Minibinder design against a Bacillota adenylate cyclase

The target is an adenylate cyclase from Bacillota.

Target sequence: MKEPIERELKILIKEEDMNFIIKSYDLNKYKIQTNIYYDTLDGKVKQKNGAVRIRIIDDLYIFTLKIRKDAITHFEYEKEVDTKDLLKIKDEEILTWLKTHDIPFHELIPIVSFTTKRYEKDLERATLCADITQYDHHVDYELEYEYKYEHDGISYFNQILKPIHLQYIKNCPSKIARAFNKS

Starting binder sequence: MTKEERLAALRAAFEAKMARIEREYLEDLETSFEVIEEFFRRRGGTEEEIREAKERDGKIIAEEKANMQRFAVESYEDRRRRILESPEDD

Predicted complex (target, then binder):
Amino acid sequence: MKEPIERELKILIKEEDMNFIIKSYDLNKYKIQTNIYYDTLDGKVKQKNGAVRIRIIDDLYIFTLKIRKDAITHFEYEKEVDTKDLLKIKDEEILTWLKTHDIPFHELIPIVSFTTKRYEKDLERATLCADITQYDHHVDYELEYEYKYEHDGISYFNQILKPIHLQYIKNCPSKIARAFNKS
Amino acid sequence: MTKEERLAALRAAFEAKMARIEREYLEDLETSFEVIEEFFRRRGGTEEEIREAKERDGKIIAEEKANMQRFAVESYEDRRRRILESPEDD
């Protein structure tokens, strides 16, 4: 059985560059995603380089467990749920994922919440995501290049970045890390 | 469906969503506060530590509710406008 491996490149950009990308790729539809991240009061999910969240899109609730593998790669376990109250989830597959990664399900509480407006473009080798995320004190703009399969993603992502005079060097911090910096 | 029927259906869906948001907010508070109490009681935490943690977590849950409500209202108003500008029958 294949590992649930996801790879992505991501950088922060300026608002004017985001507007250029949205126009250049004719992005005319977006989804509003409200994300609620969970950890224990003593940070056990963070200690495992992980993230636990419920993502809300309209009436759809999605559980996600991410475990970072390397700079651009993570294991991602994802499933639709019928509640946004994490502790009321009874799905045995989800409970098994948490247990397998030694995450104490019954100690999880919300630690941060934020809303993202996401535009997507389906490219040949990847999905390009243009994210506008609102935090308490600011808004940021992120481009994500999510691999569909192994390829020279840095080269292709740099082709996308060339018109806005940027070059991929390394992934920016995660949205959850940025939410805690608040700055 | 007629324009009037589409508007009524939209309003009903909106009201149901707002009620669901409020209900889920109250459920989240209850569940989260129970976890916080158990966490500190296992570890000899003080009532002040519990109170401070509940206050901090309650603000996060309240902000989630507020964001969901704001976007539900925006979506409702946008869809309502589109119906009002559309043909009488679909």
């Amino acid at each position: 059985m294949k590992e649930p491996i996801e790879r992505e490149l991501k950088i922060l950009i300026k608002e004017e560059d985001m507007n250029f990308i949205i126009k250049s790729y004719d992005l005319n539809k977006y989804k509003i995603q409200t994300n609620i991240y969970y950890d224990t009061l003593d940070g056990k999910v963070k200690q495992k380089n992980g993230a636990v969240r419920i993502r809300i899109i309209d009436d759809l609730y999605i559980f996600t467990l991410k475990i970072r593998k390397d700079a651009i790669t993570h294991f991602e376990y994802e499933k639709e749920v019928d509640t946004k109250d994490l502790l009321k989830i009874k799905d045995e597959e989800i409970l098994t994922w948490l247990k397998t990664h030694d995450i104490p399900f019954h100690e999880l509480i919300p630690i941060v919440s934020f809303t993202t407006k996401r535009y997507e473009k389906d490219l040949e080798r990847a999905t390009l995501c243009a994210d506008i995320t609102q935090y308490d004190h600011h808004v940021d703009y992120e481009l994500e290049y999510e691999y569909k399969y192994e390829h020279d993603g840095i080269s292709y992502f740099n082709q996308i970045l060339k018109p806005i005079h940027l070059q991929y060097i390394k992934n920016c911090p995660s949205k959850i890390a940025r939410a805690f910096n608040k700055s | 469906m007629t324009k009037e029927e589409r508007l009524a259906a939209l309003r009903a869906a909106f009201e149901a969503k707002m009620a669901r948001i409020e209900r889920e907010y109250l459920e989240d508070l209850e569940t989260s506060f129970e976890v916080i109490e158990e966490f500190f009681r296992r570890r000899g935490g003080t009532e002040e530590e519990i109170r401070e943690a509940k206050e901090r977590d309650g603000k996060i849950i309240a902000e989630e509710k507020a964001n969901m409500q704001r976007f539900a209202v925006e979506s409702y108003e946008d869809r309502r406008r589109r119906i009002l500008e559309s043909p009488e029958d679909d």

All structures and binding effects described here come from computational prediction, not from laboratory measurement.

Step 1 makes the swap E64Y in the binder's second helix. The likely effect is that binding gets much weaker. In the parent, meaning the best design so far, E64 rests against target I36 and forms a salt bridge with target K84. The variant cannot be placed reliably, but a bulky, neutral tyrosine would give up that charge pairing, which may explain the loss.

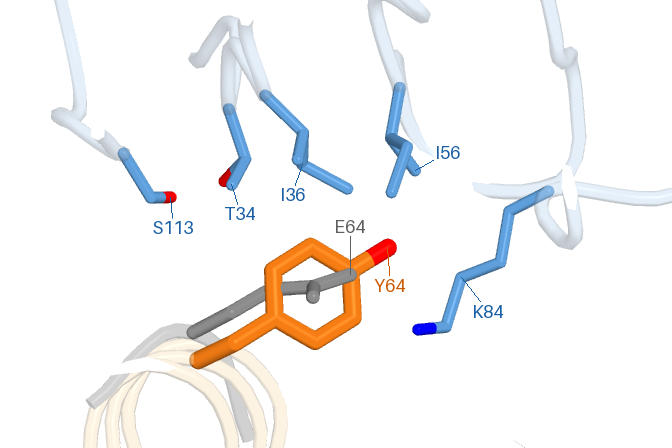
E64Y laid onto the parent's pose near target I36 and K84, with the old side chain gray, the new one orange and target residues blue. Here and below, any dashes link polar atoms that lie close in one sampled model; the description keeps to bonds found in a majority of the models.

Step 2 tries F39M in the first helix. Carrying it, the binder is predicted to bind far worse than the parent. F39 lies against target L41 and D42, while the variant has no dependable pose. Methionine is also hydrophobic, and the contacts do not explain so large a drop.

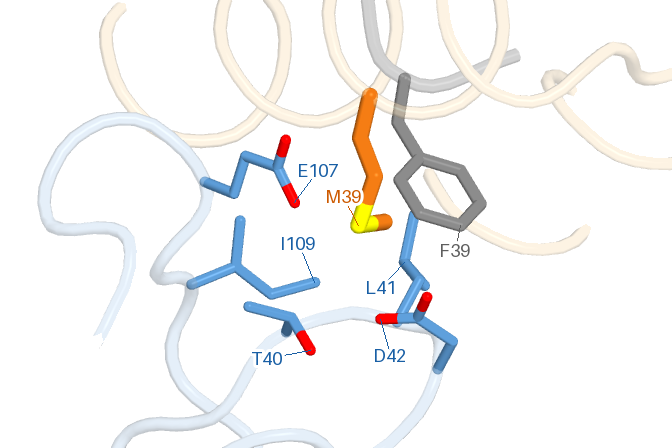
F39M overlaid on the parent's pose, beside target L41, D42 and E107.

Step 3 is E63G, in the second helix. Judged against the parent, it confers greatly diminished predicted binding. E63 sits near the like charge of target D136, so removing it might seem helpful, yet the binder's placement becomes uncertain. Glycine tends to destabilize helices, which may outweigh any relief from repulsion.

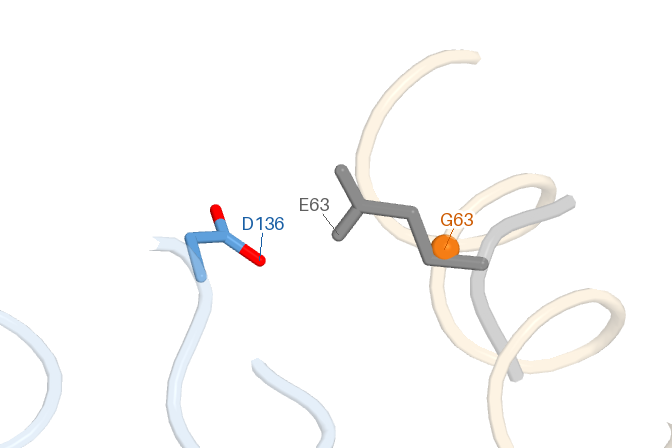
E63G shown with target D136.

Step 4 puts K54Q into the second helix. Versus the parent, this variant is expected to bind far worse. Neither lysine nor glutamine makes a consistent contact with the target here, so the interface offers no explanation. The starting design remains the parent.

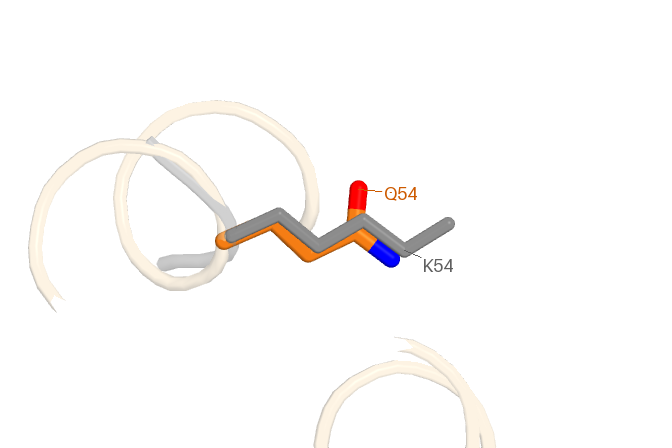
K54Q, with no target residue near enough to draw.

Step 5 makes the swap F71L, further along the second helix. The likely effect is that binding gets stronger. F71 touches target I32 and T115, whereas leucine keeps only I32. Nearby, binder M68 gains a contact with target T34 and loses one with target K84. A smaller side chain at 71 may let this stretch of helix settle better against the target strand. The F71L design becomes the parent.

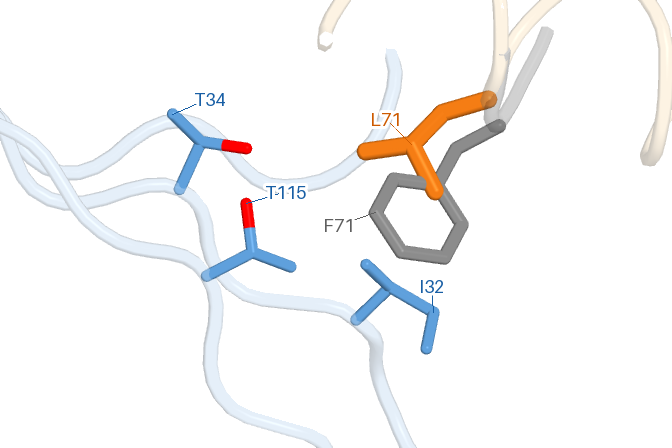
F71L beside target I32, T34 and T115.

Step 6 tries F39W in the first helix. With this swap, the binder is predicted to bind far worse than the parent. Tryptophan keeps the contacts with target L41 and D42 and adds packing and a hydrogen bond to target E107. Elsewhere, binder I36 leaves target L41, binder M68 leaves target T34, and binder N67 loses a hydrogen bond to target T115. In this parent, making room for the larger ring may shift both helices.

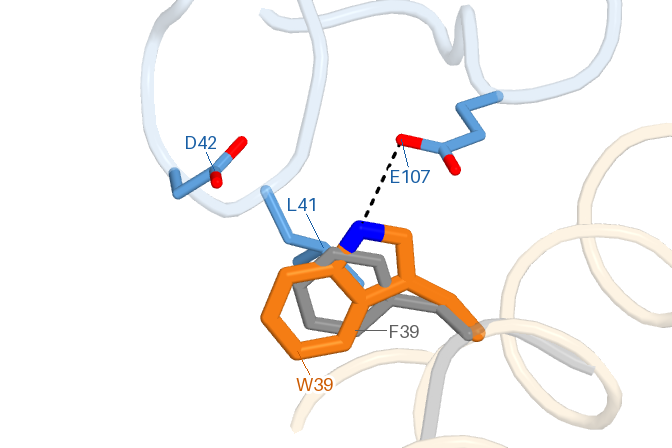
F39W with target L41, D42 and E107.

Step 7 is K17R, in the first helix. Judged against the parent, it confers diminished binding in the prediction. K17 forms a salt bridge with target D59, while the arginine only grazes target D58. The charge is unchanged, so the cost probably comes from arginine failing to pair with this acidic loop in its present surroundings.

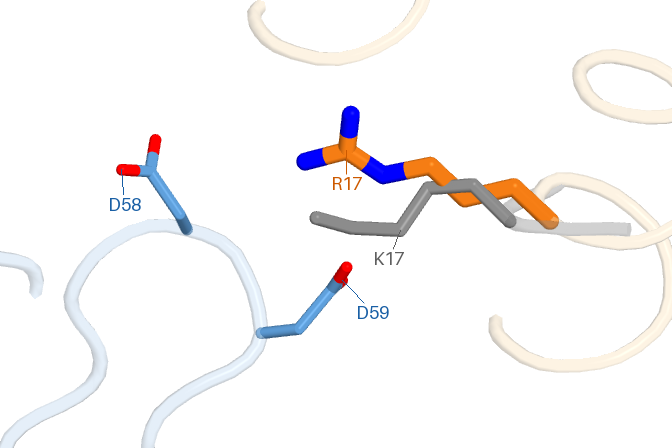
K17R near target D58 and D59.

Step 8 reverses a charge in the first helix with E27R. Versus the parent, the variant is computed to bind far worse. E27 pairs with target K88, and the variant has no trustworthy pose. Arginine presumably turns that attraction into repulsion.

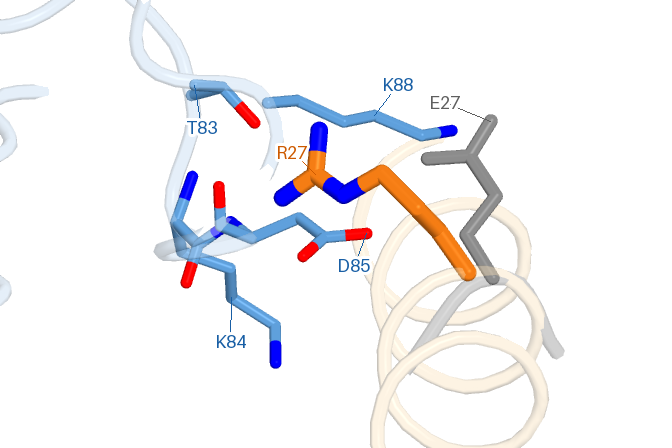
E27R laid onto the parent's pose, near target K84, D85 and K88.

Step 9 combines I21R in the first helix with E63K, M68L and L71N in the second. The likely effect is that binding gets stronger. I21 has no consistent target contact, but R21 hydrogen bonds to target Y61 and the backbone of target D58. K63 replaces the like-charge approach to target D136 with a salt bridge. L68 keeps methionine's contacts with target T34 and I56 and also reaches target K84. N71 trades packing against target I32 for a hydrogen bond to target T34.

Binder I60 also gains contact with target P110, while binder N67 loses its hydrogen bond to target T115. Better matching of polar groups plausibly drives the gain, though no single swap can be credited. All four are carried forward in the new parent.

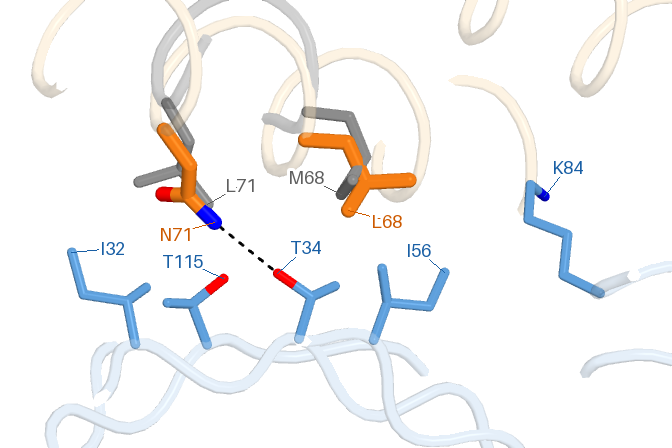
M68L and L71N among target I32, T34, I56, K84 and T115.

Step 10 tries E24Y in the first helix. Carrying it, the binder is expected to bind far worse than the parent. Like glutamate, tyrosine hydrogen bonds to target Y61 and lies against target K84, and it adds packing with Y61. These contacts do not account for the drop, though losing a negative charge near the target's lysines may.

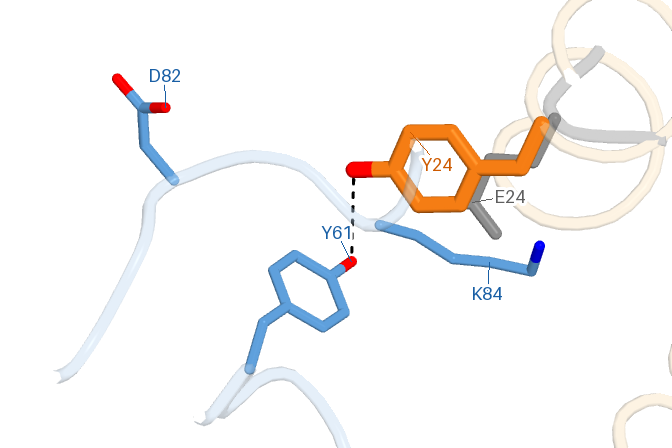
E24Y beside target Y61, D82 and K84.

Step 11 brings together K17D and R21L in the first helix and N67L and L68K in the second. Judged against the parent, the set confers sharply diminished predicted binding. No reliable pose emerges, so the reasons are inferred from the parent. D17 would face target D59 with a like charge, L21 cannot make arginine's hydrogen bonds, and K68 would bring a positive charge next to target I56 and K84. N67 only brushes target S113, F114 and T115, so its replacement is harder to read. The separate costs are unknown.

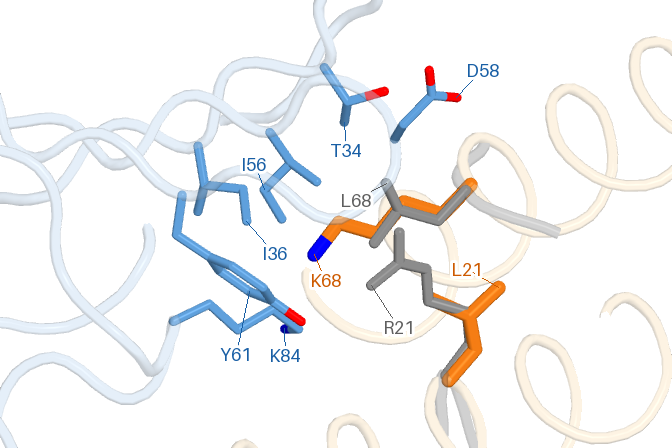
L68K and R21L overlaid on the parent's pose, with target I56, D58, Y61 and K84.

Step 12 is F39Y. Versus the parent, it is predicted to bind about equally well. Tyrosine rests against target L41 and D42 just as phenylalanine does, and its hydroxyl finds no new partner. The parent keeps F39.

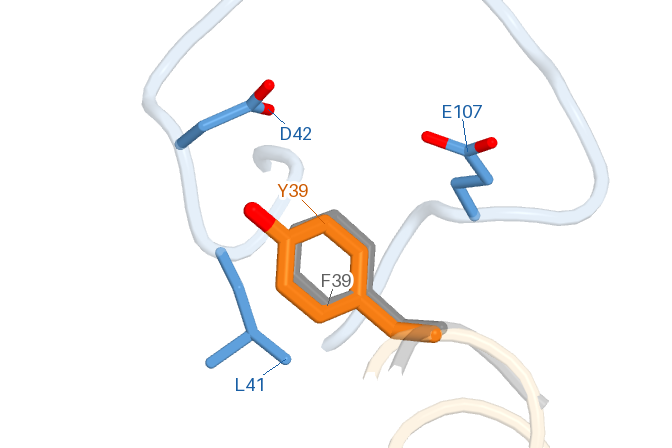
F39Y with target L41, D42 and E107.

Step 13 combines R21V in the first helix with R56F, I60L and L68I in the second. The likely effect is that binding gets much weaker. The variant cannot be positioned with confidence. Valine would forfeit the hydrogen bonds from R21 to target D58 and Y61. I60L and L68I alter the branching of side chains fitted against target P110 to V112 and target T34, I56 and K84, respectively, while R56F removes a charge that only skims target L41. Any of these could contribute.

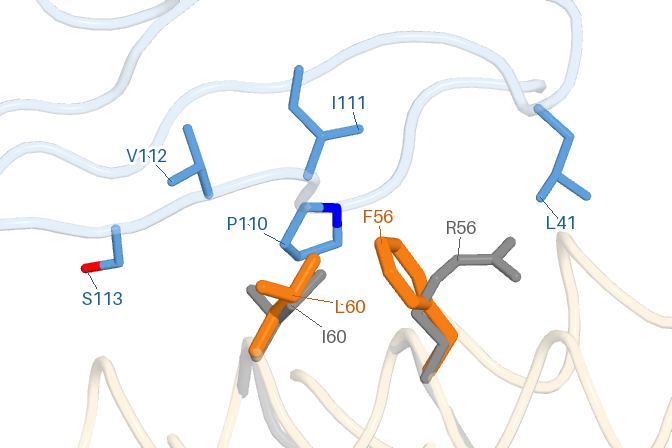
I60L and R56F laid onto the parent's pose, near target L41, P110, I111 and V112.

Step 14 tries E24R. Carrying this swap, the binder is modelled as binding far worse than the parent. Arginine still touches target K84, but it loses the hydrogen bond to target Y61 and approaches the like charge of target K88. Hydrogen bonds from binder R21 to target Y61 and from binder T31 to target D85 also disappear. Together with E24Y, this suggests that the negative charge at 24 matters.

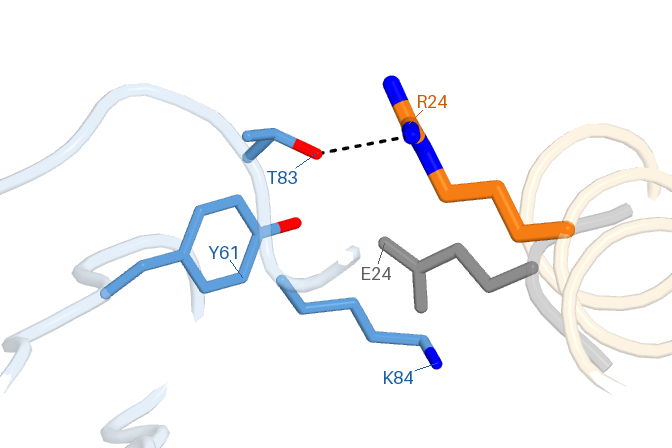
E24R beside target Y61, T83 and K84.

Step 15 is F39A. Judged against the parent, it confers essentially no change in predicted binding. Alanine loses target D42 and scarcely reaches target L41. Binder I36 also loses L41, while binder D57 gains contact with target P110. The ring appears dispensable in this parent, but the swap is not kept.

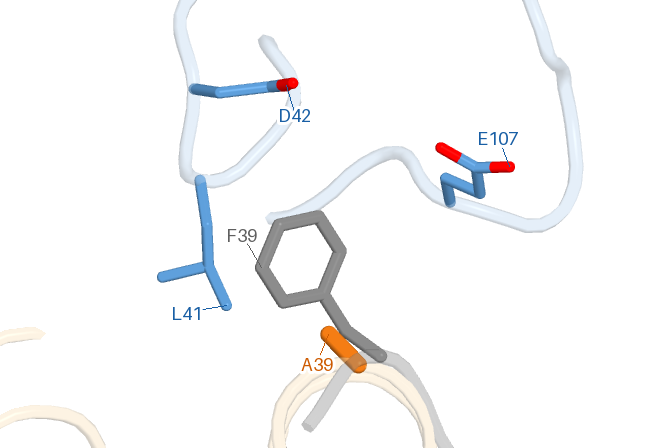
F39A with target L41, D42 and E107.

Step 16 repeats K17R, now on the parent from step 9. Versus that parent, the variant is predicted to bind better. Where lysine pairs only with target D59, arginine forms salt bridges with both D58 and D59 and lies against D58. Binder R20 gains packing with target Y61 and a hydrogen bond to the backbone of target D82. Binder N71 gains a hydrogen bond to target T115, although binder I60 loses target V112.

The same swap is unfavorable in step 7, so the intervening changes, perhaps R21 one helical turn away, may position the broad guanidinium group to engage the acidic loop. The K17R design becomes the parent.

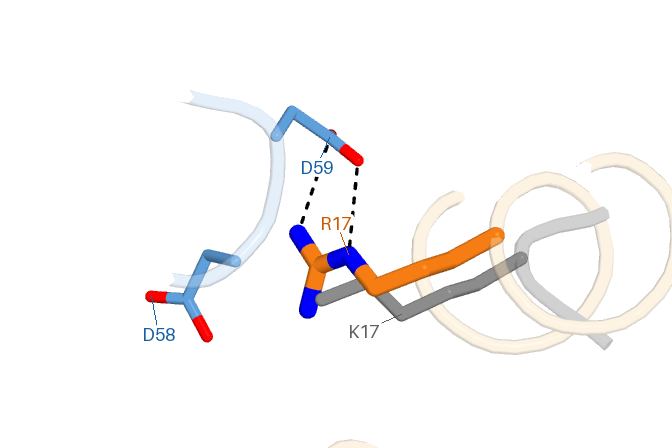
K17R shown with target D58 and D59.

Step 17 returns to F39W on this new parent. The likely effect is that binding gets neither stronger nor weaker. Tryptophan again keeps target L41 and D42 and adds packing and a hydrogen bond to target E107, this time without the losses elsewhere seen in step 6. The revised interface may accommodate the ring more easily, but the parent keeps F39.

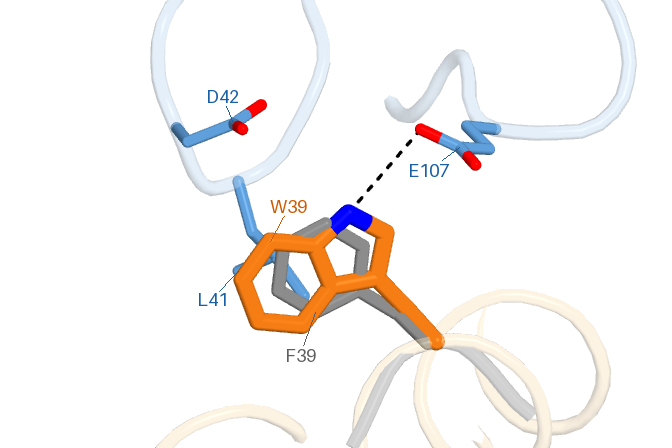
F39W beside target L41, D42 and E107.

Step 18 tries R43N at the end of the first helix. Carrying it, the binder is expected to bind much like the parent. R43 forms a salt bridge with target E107 but also sits near the like charge of target K44, and asparagine makes no lasting contact. Losing an attraction and a repulsion together may roughly cancel. The swap is not kept.

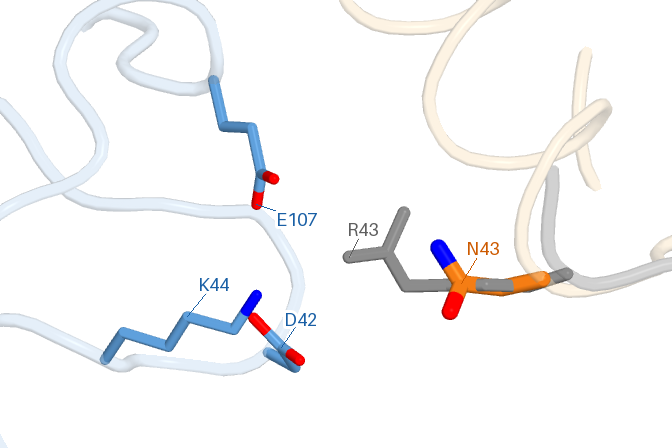
R43N near target D42, K44 and E107.

The best design overall is the one from step 16, which is predicted to bind far better than the start and has a confidently modelled interface. It differs from the start by K17R, I21R, E63K, M68L and F71N.

Final binder sequence: MTKEERLAALRAAFEARMARREREYLEDLETSFEVIEEFFRRRGGTEEEIREAKERDGKIIAKEKANLQRNAVESYEDRRRRILESPEDD

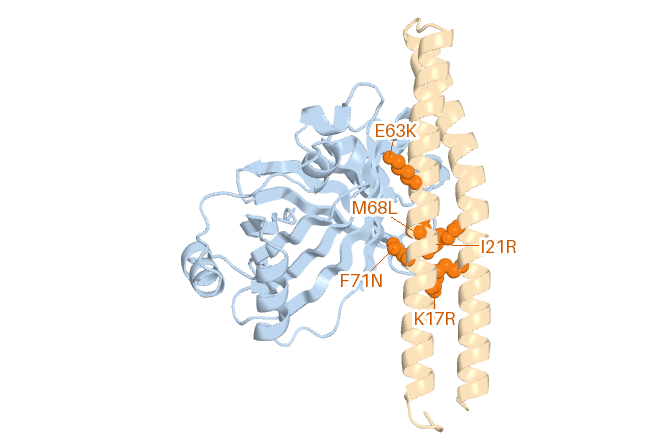
The whole final complex, with the target pale blue, the binder pale orange and side chains that differ from the start as orange spheres.

The predictions favor a binder that matches the target's charges patch by patch. Arginines at binder 17 and 21 engage the target's acidic D58 and D59 loop, with binder R20 and R21 bonding to target Y61, although R17 helps only after the swaps of step 9. Target K84 and K88 call for acidic side chains at binder 24, 27, 28 and 64, and target D136 is met by lysine at binder 63.

Between these charges, the favored design uses hydrophobic side chains. Binder V35, I36 and F40 cover the patch around target L41 and I109, binder I60 and I61 meet target P110, and binder L68 lies against target T34 and I56. Binder 71 does better with something smaller than phenylalanine, and asparagine there can bond to target T34 and T115. In the later parents, the swaps tried at binder 39 and 43 make little difference, though 39 is sensitive in the earlier ones.

The predictions argue against replacing the glutamates at binder 24, 27 and 64 with aromatic or basic residues, putting glycine at 63, or assuming that a residue without target contacts, such as binder K54, is free to change. An added contact does not by itself improve predicted binding, and each swap needs judging in the parent that will carry it.